Client: A lone tryptophan sits among the strands and loops of a site on the DUF3558 domain-containing protein from Amycolatopsis. What makes a minibinder suit that site?

The target is: MSALAAATVASLVACSGGGAADNNSSPSSSAPDASSSSADPSLKVPAPLPTQELLSDPCSALTDAQLADIGLAPPGKVSQGPPDLCGWSASTIPENRVNVGAVPQNKGGISDIYDQKAQQAYFQPVTVNGYPGVLAAADDLRSSGTCSLWVGITDQLAFTVVTMITTGQNKPKTCESAQKIGAAVVTHLKGAA

The starting binder is: MKELYKIMRKNAKKFKTAKEFFDFFMKELRKINPKASEEEVKEYKIQYLAQLTQIFFYYKKKK

Consultant: All structures and binding changes here are computational predictions, not experimental observations. The binder starts out leaning mainly on helix 3, with its Ile46 against target Met164 and its Gln47 and Gln51 making hydrogen bonds. From helix 2, its Lys19 and Phe22 meet target Asp139.

Client: What does Q47F do in helix 3?

Consultant: Predicted affinity is lower. Binder Gln47 hydrogen-bonds to target Arg97. Phenylalanine keeps a backbone bond to target Asn99 and lies against Ser79, Arg97 and Asn99, but cannot replace the bond to arginine. The pose shifts, and binder Gln51 loses its bond to the target's Ser79 backbone. Extra packing apparently fails to repay those polar losses.

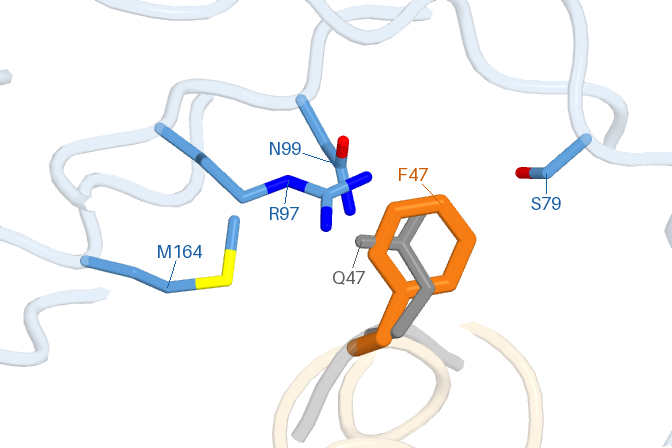
Q47F near target Ser79, Arg97 and Asn99, with the old binder laid onto the new pose, the old side chain gray, the new one orange and target residues blue. The close-ups each come from a single predicted structure, whose polar contacts are dashed; some don't hold up in repeat predictions, and the text doesn't count them.

Client: And A18F, in helix 2?

Consultant: It is predicted to destabilize the complex severely. Binder Ala18 only grazes target Gln119 and Ala138, and with phenylalanine no reliable pose emerges. The ring may be too bulky, but there are no contacts to confirm that.

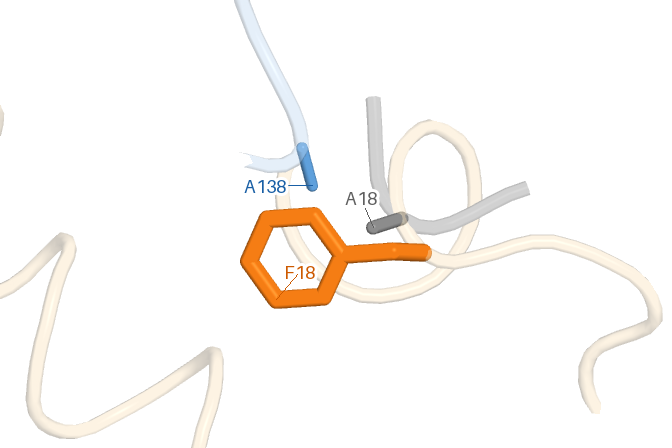
A18F beside target Ala138.

Client: What about F56N, late in helix 3?

Consultant: This swap is predicted to be very harmful. Binder Phe56 merely brushes target Gln119, yet the variant cannot be placed with confidence. So slight a contact explains little; asparagine's poor helix-forming tendency may contribute.

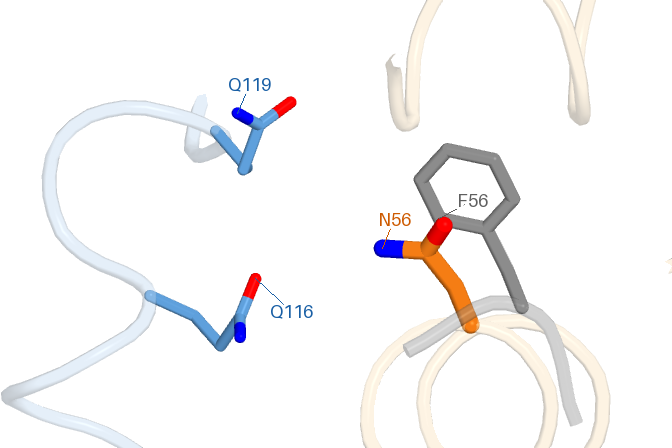
F56N with target Gln116 and Gln119.

Client: How does K16L/A18H/Y58Q fare, across a loop and helices 2 and 3?

Consultant: Predicted affinity is far lower. Binder Lys16 and Ala18 sit at the fringe, near target Gln119, while binder Tyr58 has no steady partner. The variant has no dependable pose, and the blame cannot be divided among its swaps.

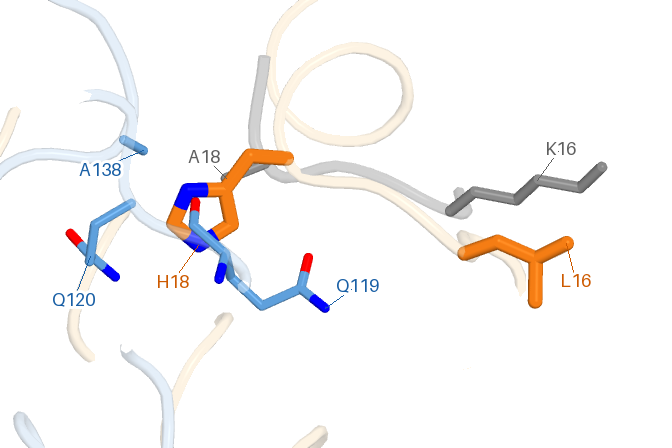
A18H and K16L near target Gln119, Gln120 and Ala138.

Client: And Y5Q/A18E/F22K, in helices 1 and 2?

Consultant: Together they are predicted to destabilize the complex greatly. Binder Tyr5 normally bonds to the target's Gln80 backbone and rests on Gly81, while binder Phe22 leans on target Asp139. The variant's placement is uncertain. Replacing two aromatic rings and adding two charges could disturb either the interface or the binder's fold.

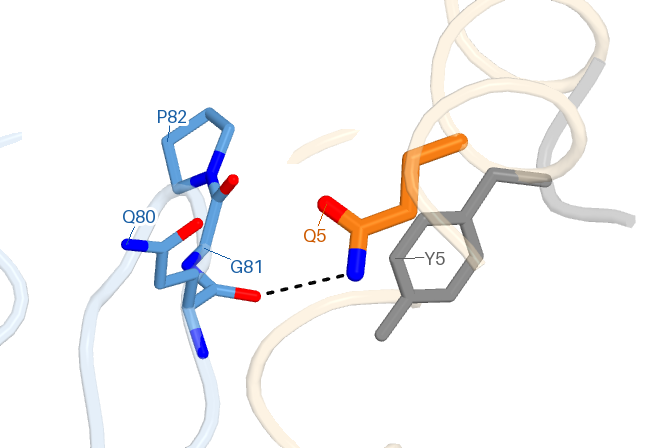
Y5Q beside target Gln80, Gly81 and Pro82.

Client: What comes of K45Y/A50V, both in helix 3?

Consultant: Predicted affinity is higher, making this the best design so far. Binder Lys45 forms a salt bridge with target Asp139, and tyrosine substitutes a hydrogen bond. Where binder Ala50 hardly reaches the target, valine nestles against Pro83, Leu85 and Thr160. Binder Lys19 also gains packing against Asp139, although Gln51 and Gln54 give up some contacts. Covering more surface while retaining a polar partner for the aspartate may help, but neither swap is tested alone.

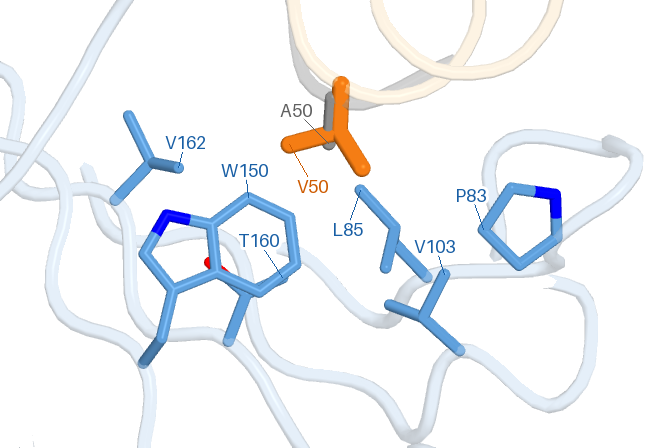
A50V among target Pro83, Leu85, Trp150 and Thr160.

Client: On that background, what does F56Y do?

Consultant: It is predicted to be helpful, and it carries forward. Tyrosine, like phenylalanine, only skims target Gln119, so the contacts do not explain the gain. Its hydroxyl might suit a partly exposed position while preserving the ring that asparagine lacks.

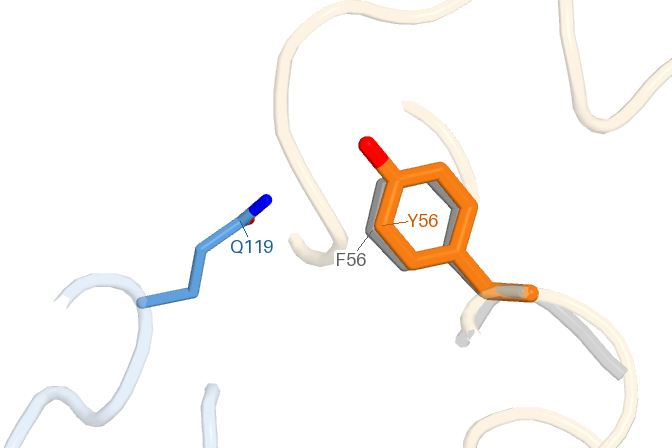
F56Y next to target Gln119.

Client: And Q54T, in the same helix?

Consultant: The swap is predicted to stabilize the complex and joins the best design so far. Binder Gln54 touches target Val103 and hydrogen-bonds to Asn106. Threonine gives up that bond but fits against target Pro82, Pro83, Val103 and Gln105. Binder Tyr5 and Gln51 also gain contact with Pro82. A short, branched side chain seems to let this proline loop settle closer.

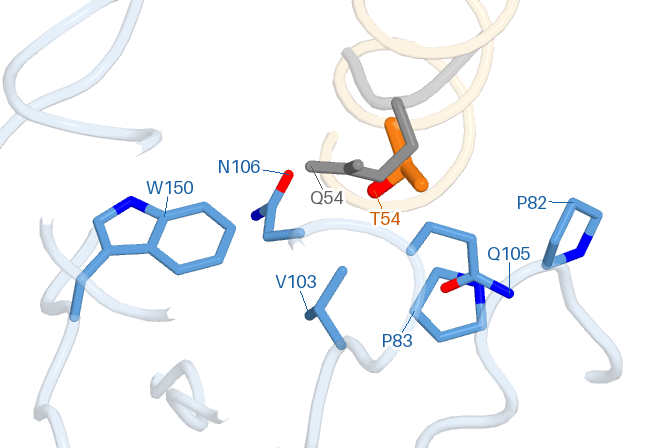
Q54T amid target Pro82, Pro83, Val103, Gln105 and Asn106.

Client: What happens with A18F/I46V, in helices 2 and 3?

Consultant: Predicted affinity is much lower. Binder Ala18 now has a backbone hydrogen bond to target Gln119. Phenylalanine loses it and presses on target Ala138, while binder Lys19 and Phe22 lose their packing against Asp139. Valine at binder position 46 still meets target Met164, so the visible losses lie along helix 2.

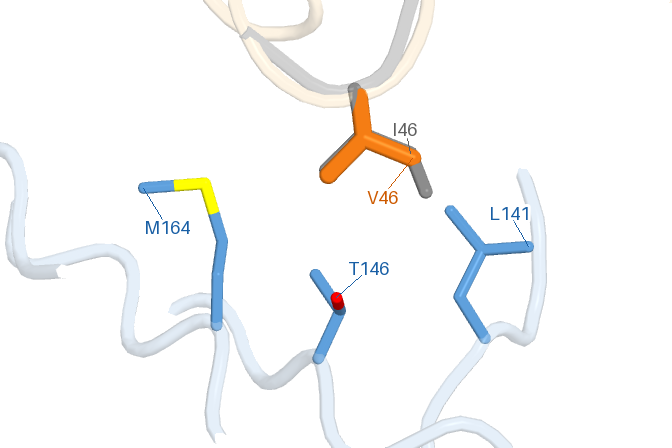
I46V with target Leu141, Thr146 and Met164.

Client: How about T17I/T54N, in a loop and helix 3?

Consultant: The pair is predicted to be very harmful, leaving no trustworthy pose. Binder Thr17 only grazes target Gln119, whereas Thr54 fits snugly between the target's prolines, Val103 and Gln105. Asparagine lacks threonine's methyl group and may fit poorly, though the loop swap could also be responsible.

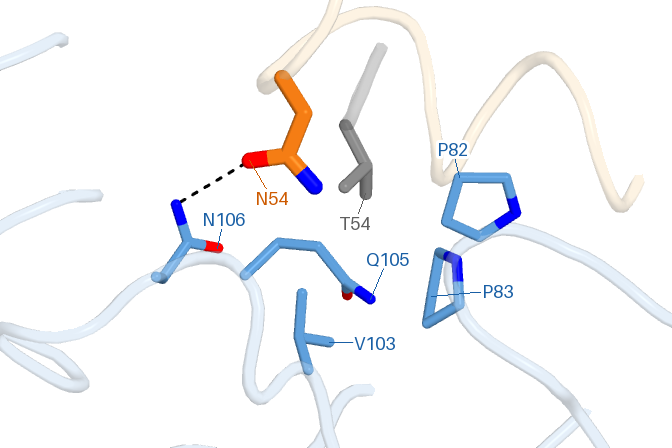
T54N near target Pro82, Pro83, Val103 and Gln105.

Client: What does A18F do alone on the best design so far?

Consultant: It is predicted to destabilize the complex strongly. The backbone bond to target Gln119 survives and the ring gains contact with Ala138, but binder Lys19 and Phe22 again lose packing against target Asp139. Bulk here probably props helix 2 away from that loop, so one new contact costs its neighbours theirs.

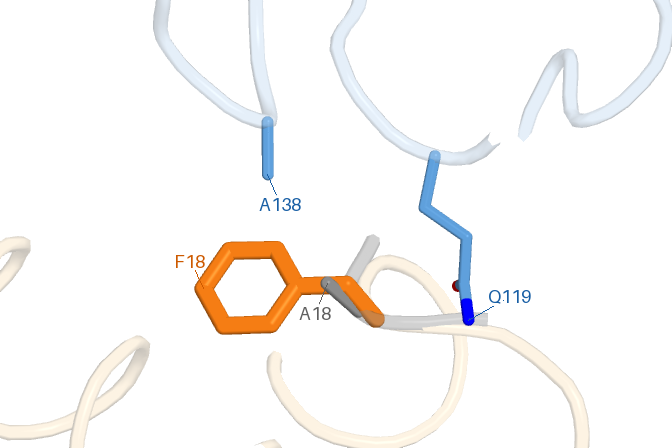
A18F with target Gln119 and Ala138.

Client: And A18F/I46V/Q47N?

Consultant: Predicted affinity is far lower. Binder Phe18 rests on target Ala138 without the Gln119 bond, and helix 2 loses packing as before. Binder Val46 keeps target Met164. The shorter Asn47 bonds to target Asn99 but no longer to Arg97. Since A18F alone is enough for a large loss, the other swaps are hard to judge.

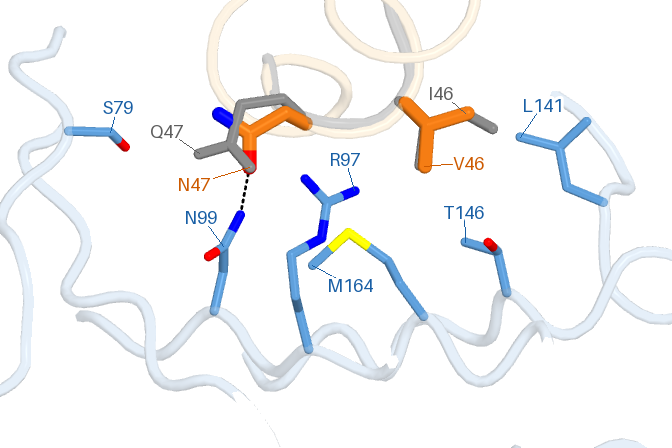
Q47N and I46V near target Arg97, Asn99, Thr146 and Met164.

Client: What about K42Q/V50A/K63Q, in helix 3 and the tail?

Consultant: This variant is predicted to stabilize the complex and becomes the best design so far. Binder Lys42 scarcely reaches target Leu141, Lys63 has no steady partner, and neither glutamine finds one. Restoring Ala50 loosens contact with target Pro83, Leu85 and Thr160. However, binder Gln51 regains its bond to the Ser79 backbone and its contact with Pro83, and binder Tyr45 settles onto Leu141. Alanine may give Gln51 room, or reduced positive charge may help; the effects are not separated.

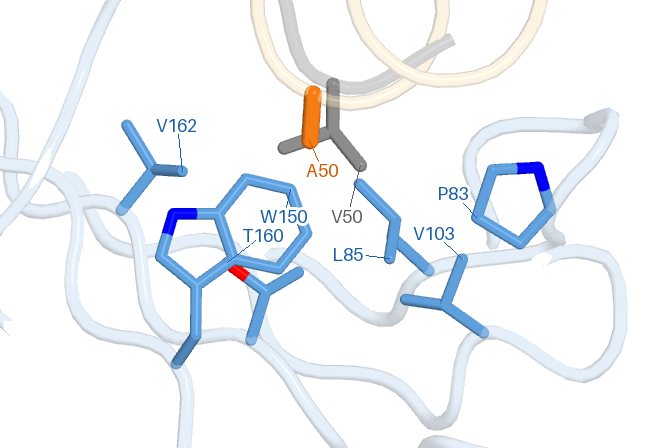
V50A among target Pro83, Leu85, Thr160 and Val162.

Client: What does Y5L do in helix 1?

Consultant: It is predicted to be harmless, with affinity about unchanged, so tyrosine stays. Binder Tyr5 bonds to the target's Gln80 backbone and lies on Gly81, while leucine only brushes both. Binder Gln51 also loses its Ser79 backbone bond. These contacts seem dispensable here, perhaps because water can replace exposed hydrogen bonds.

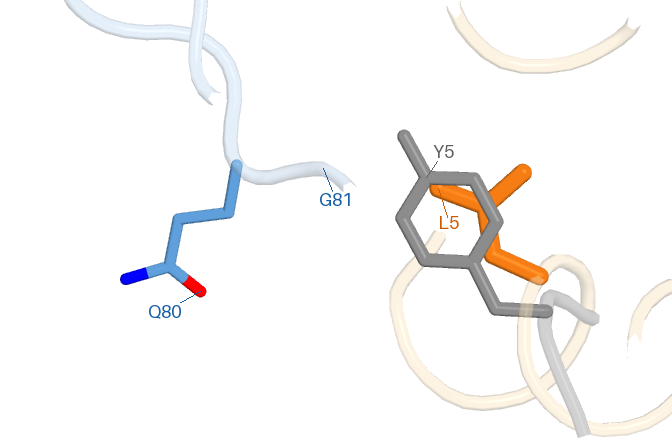
Y5L beside target Gln80 and Gly81.

Client: And Q51L/Y58T, in helix 3?

Consultant: Predicted affinity is much lower, and no convincing pose remains. Binder Gln51 bonds to the target's Ser79 side chain and the backbones of Ser79 and Pro83, while touching Pro82, Pro83 and Leu85. Leucine's side chain cannot make such bonds. That is a plausible cause, but the variant also removes the binder's Tyr58 ring from target Gln105.

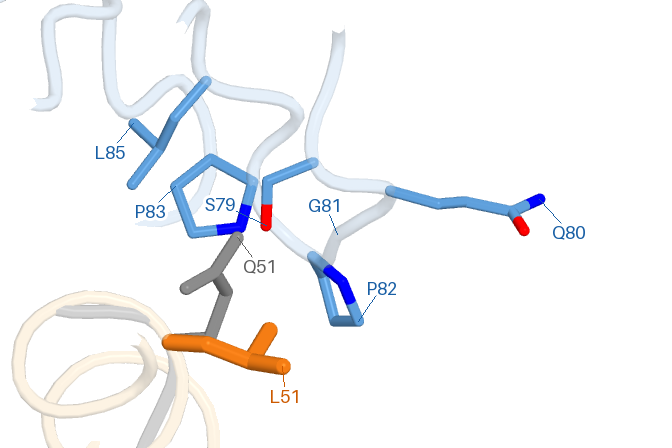
Q51L near target Ser79, Pro82, Pro83 and Leu85, with the variant laid onto the earlier design's pose.

Client: Which design is best overall?

Consultant: The one carrying K42Q/K45Y/Q54T/F56Y/K63Q. Its predicted affinity is far higher than the starting binder's, and its modelled interface is confident.

Its sequence is: MKELYKIMRKNAKKFKTAKEFFDFFMKELRKINPKASEEEVQEYYIQYLAQLTTIYFYYKKKQ

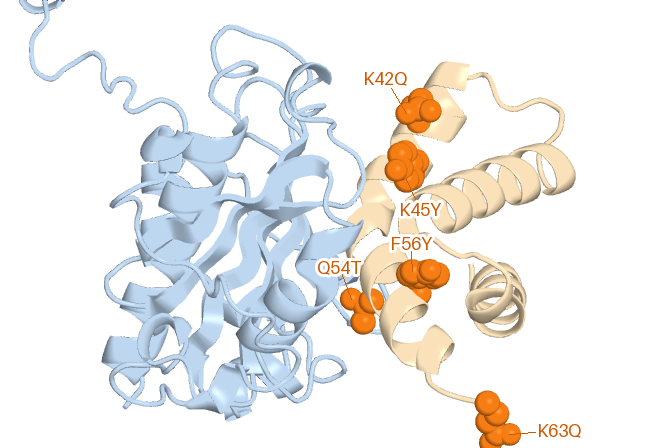
The final complex, with the target pale blue, the binder pale orange and side chains that differ from the start as orange spheres.

Client: So what does this target want from a binder?

Consultant: The predictions favor a helix 3 that mixes hydrogen bonding with compact packing. On the polar side, binder Gln47 serves target Arg97 and Asn99, Gln51 serves Ser79 and the proline loop, and Tyr45 bonds to Asp139 while covering Leu141. For packing, binder Ile46 meets target Thr146 and Met164, Thr53 meets the tryptophan, Trp150, and a small, branched Thr54 fits Pro83 and Val103. Aromatic residues at binder positions 56 to 58 line the edge, with tyrosine preferred at 56.

In helix 2, the predictions favor a small Ala18, with Lys19 and Phe22 seated against target Asp139. They argue against bulk at binder position 18, phenylalanine at 47 and asparagine at 56. Leucine at 51 and asparagine at 54 also look risky, though that evidence comes only from combined swaps.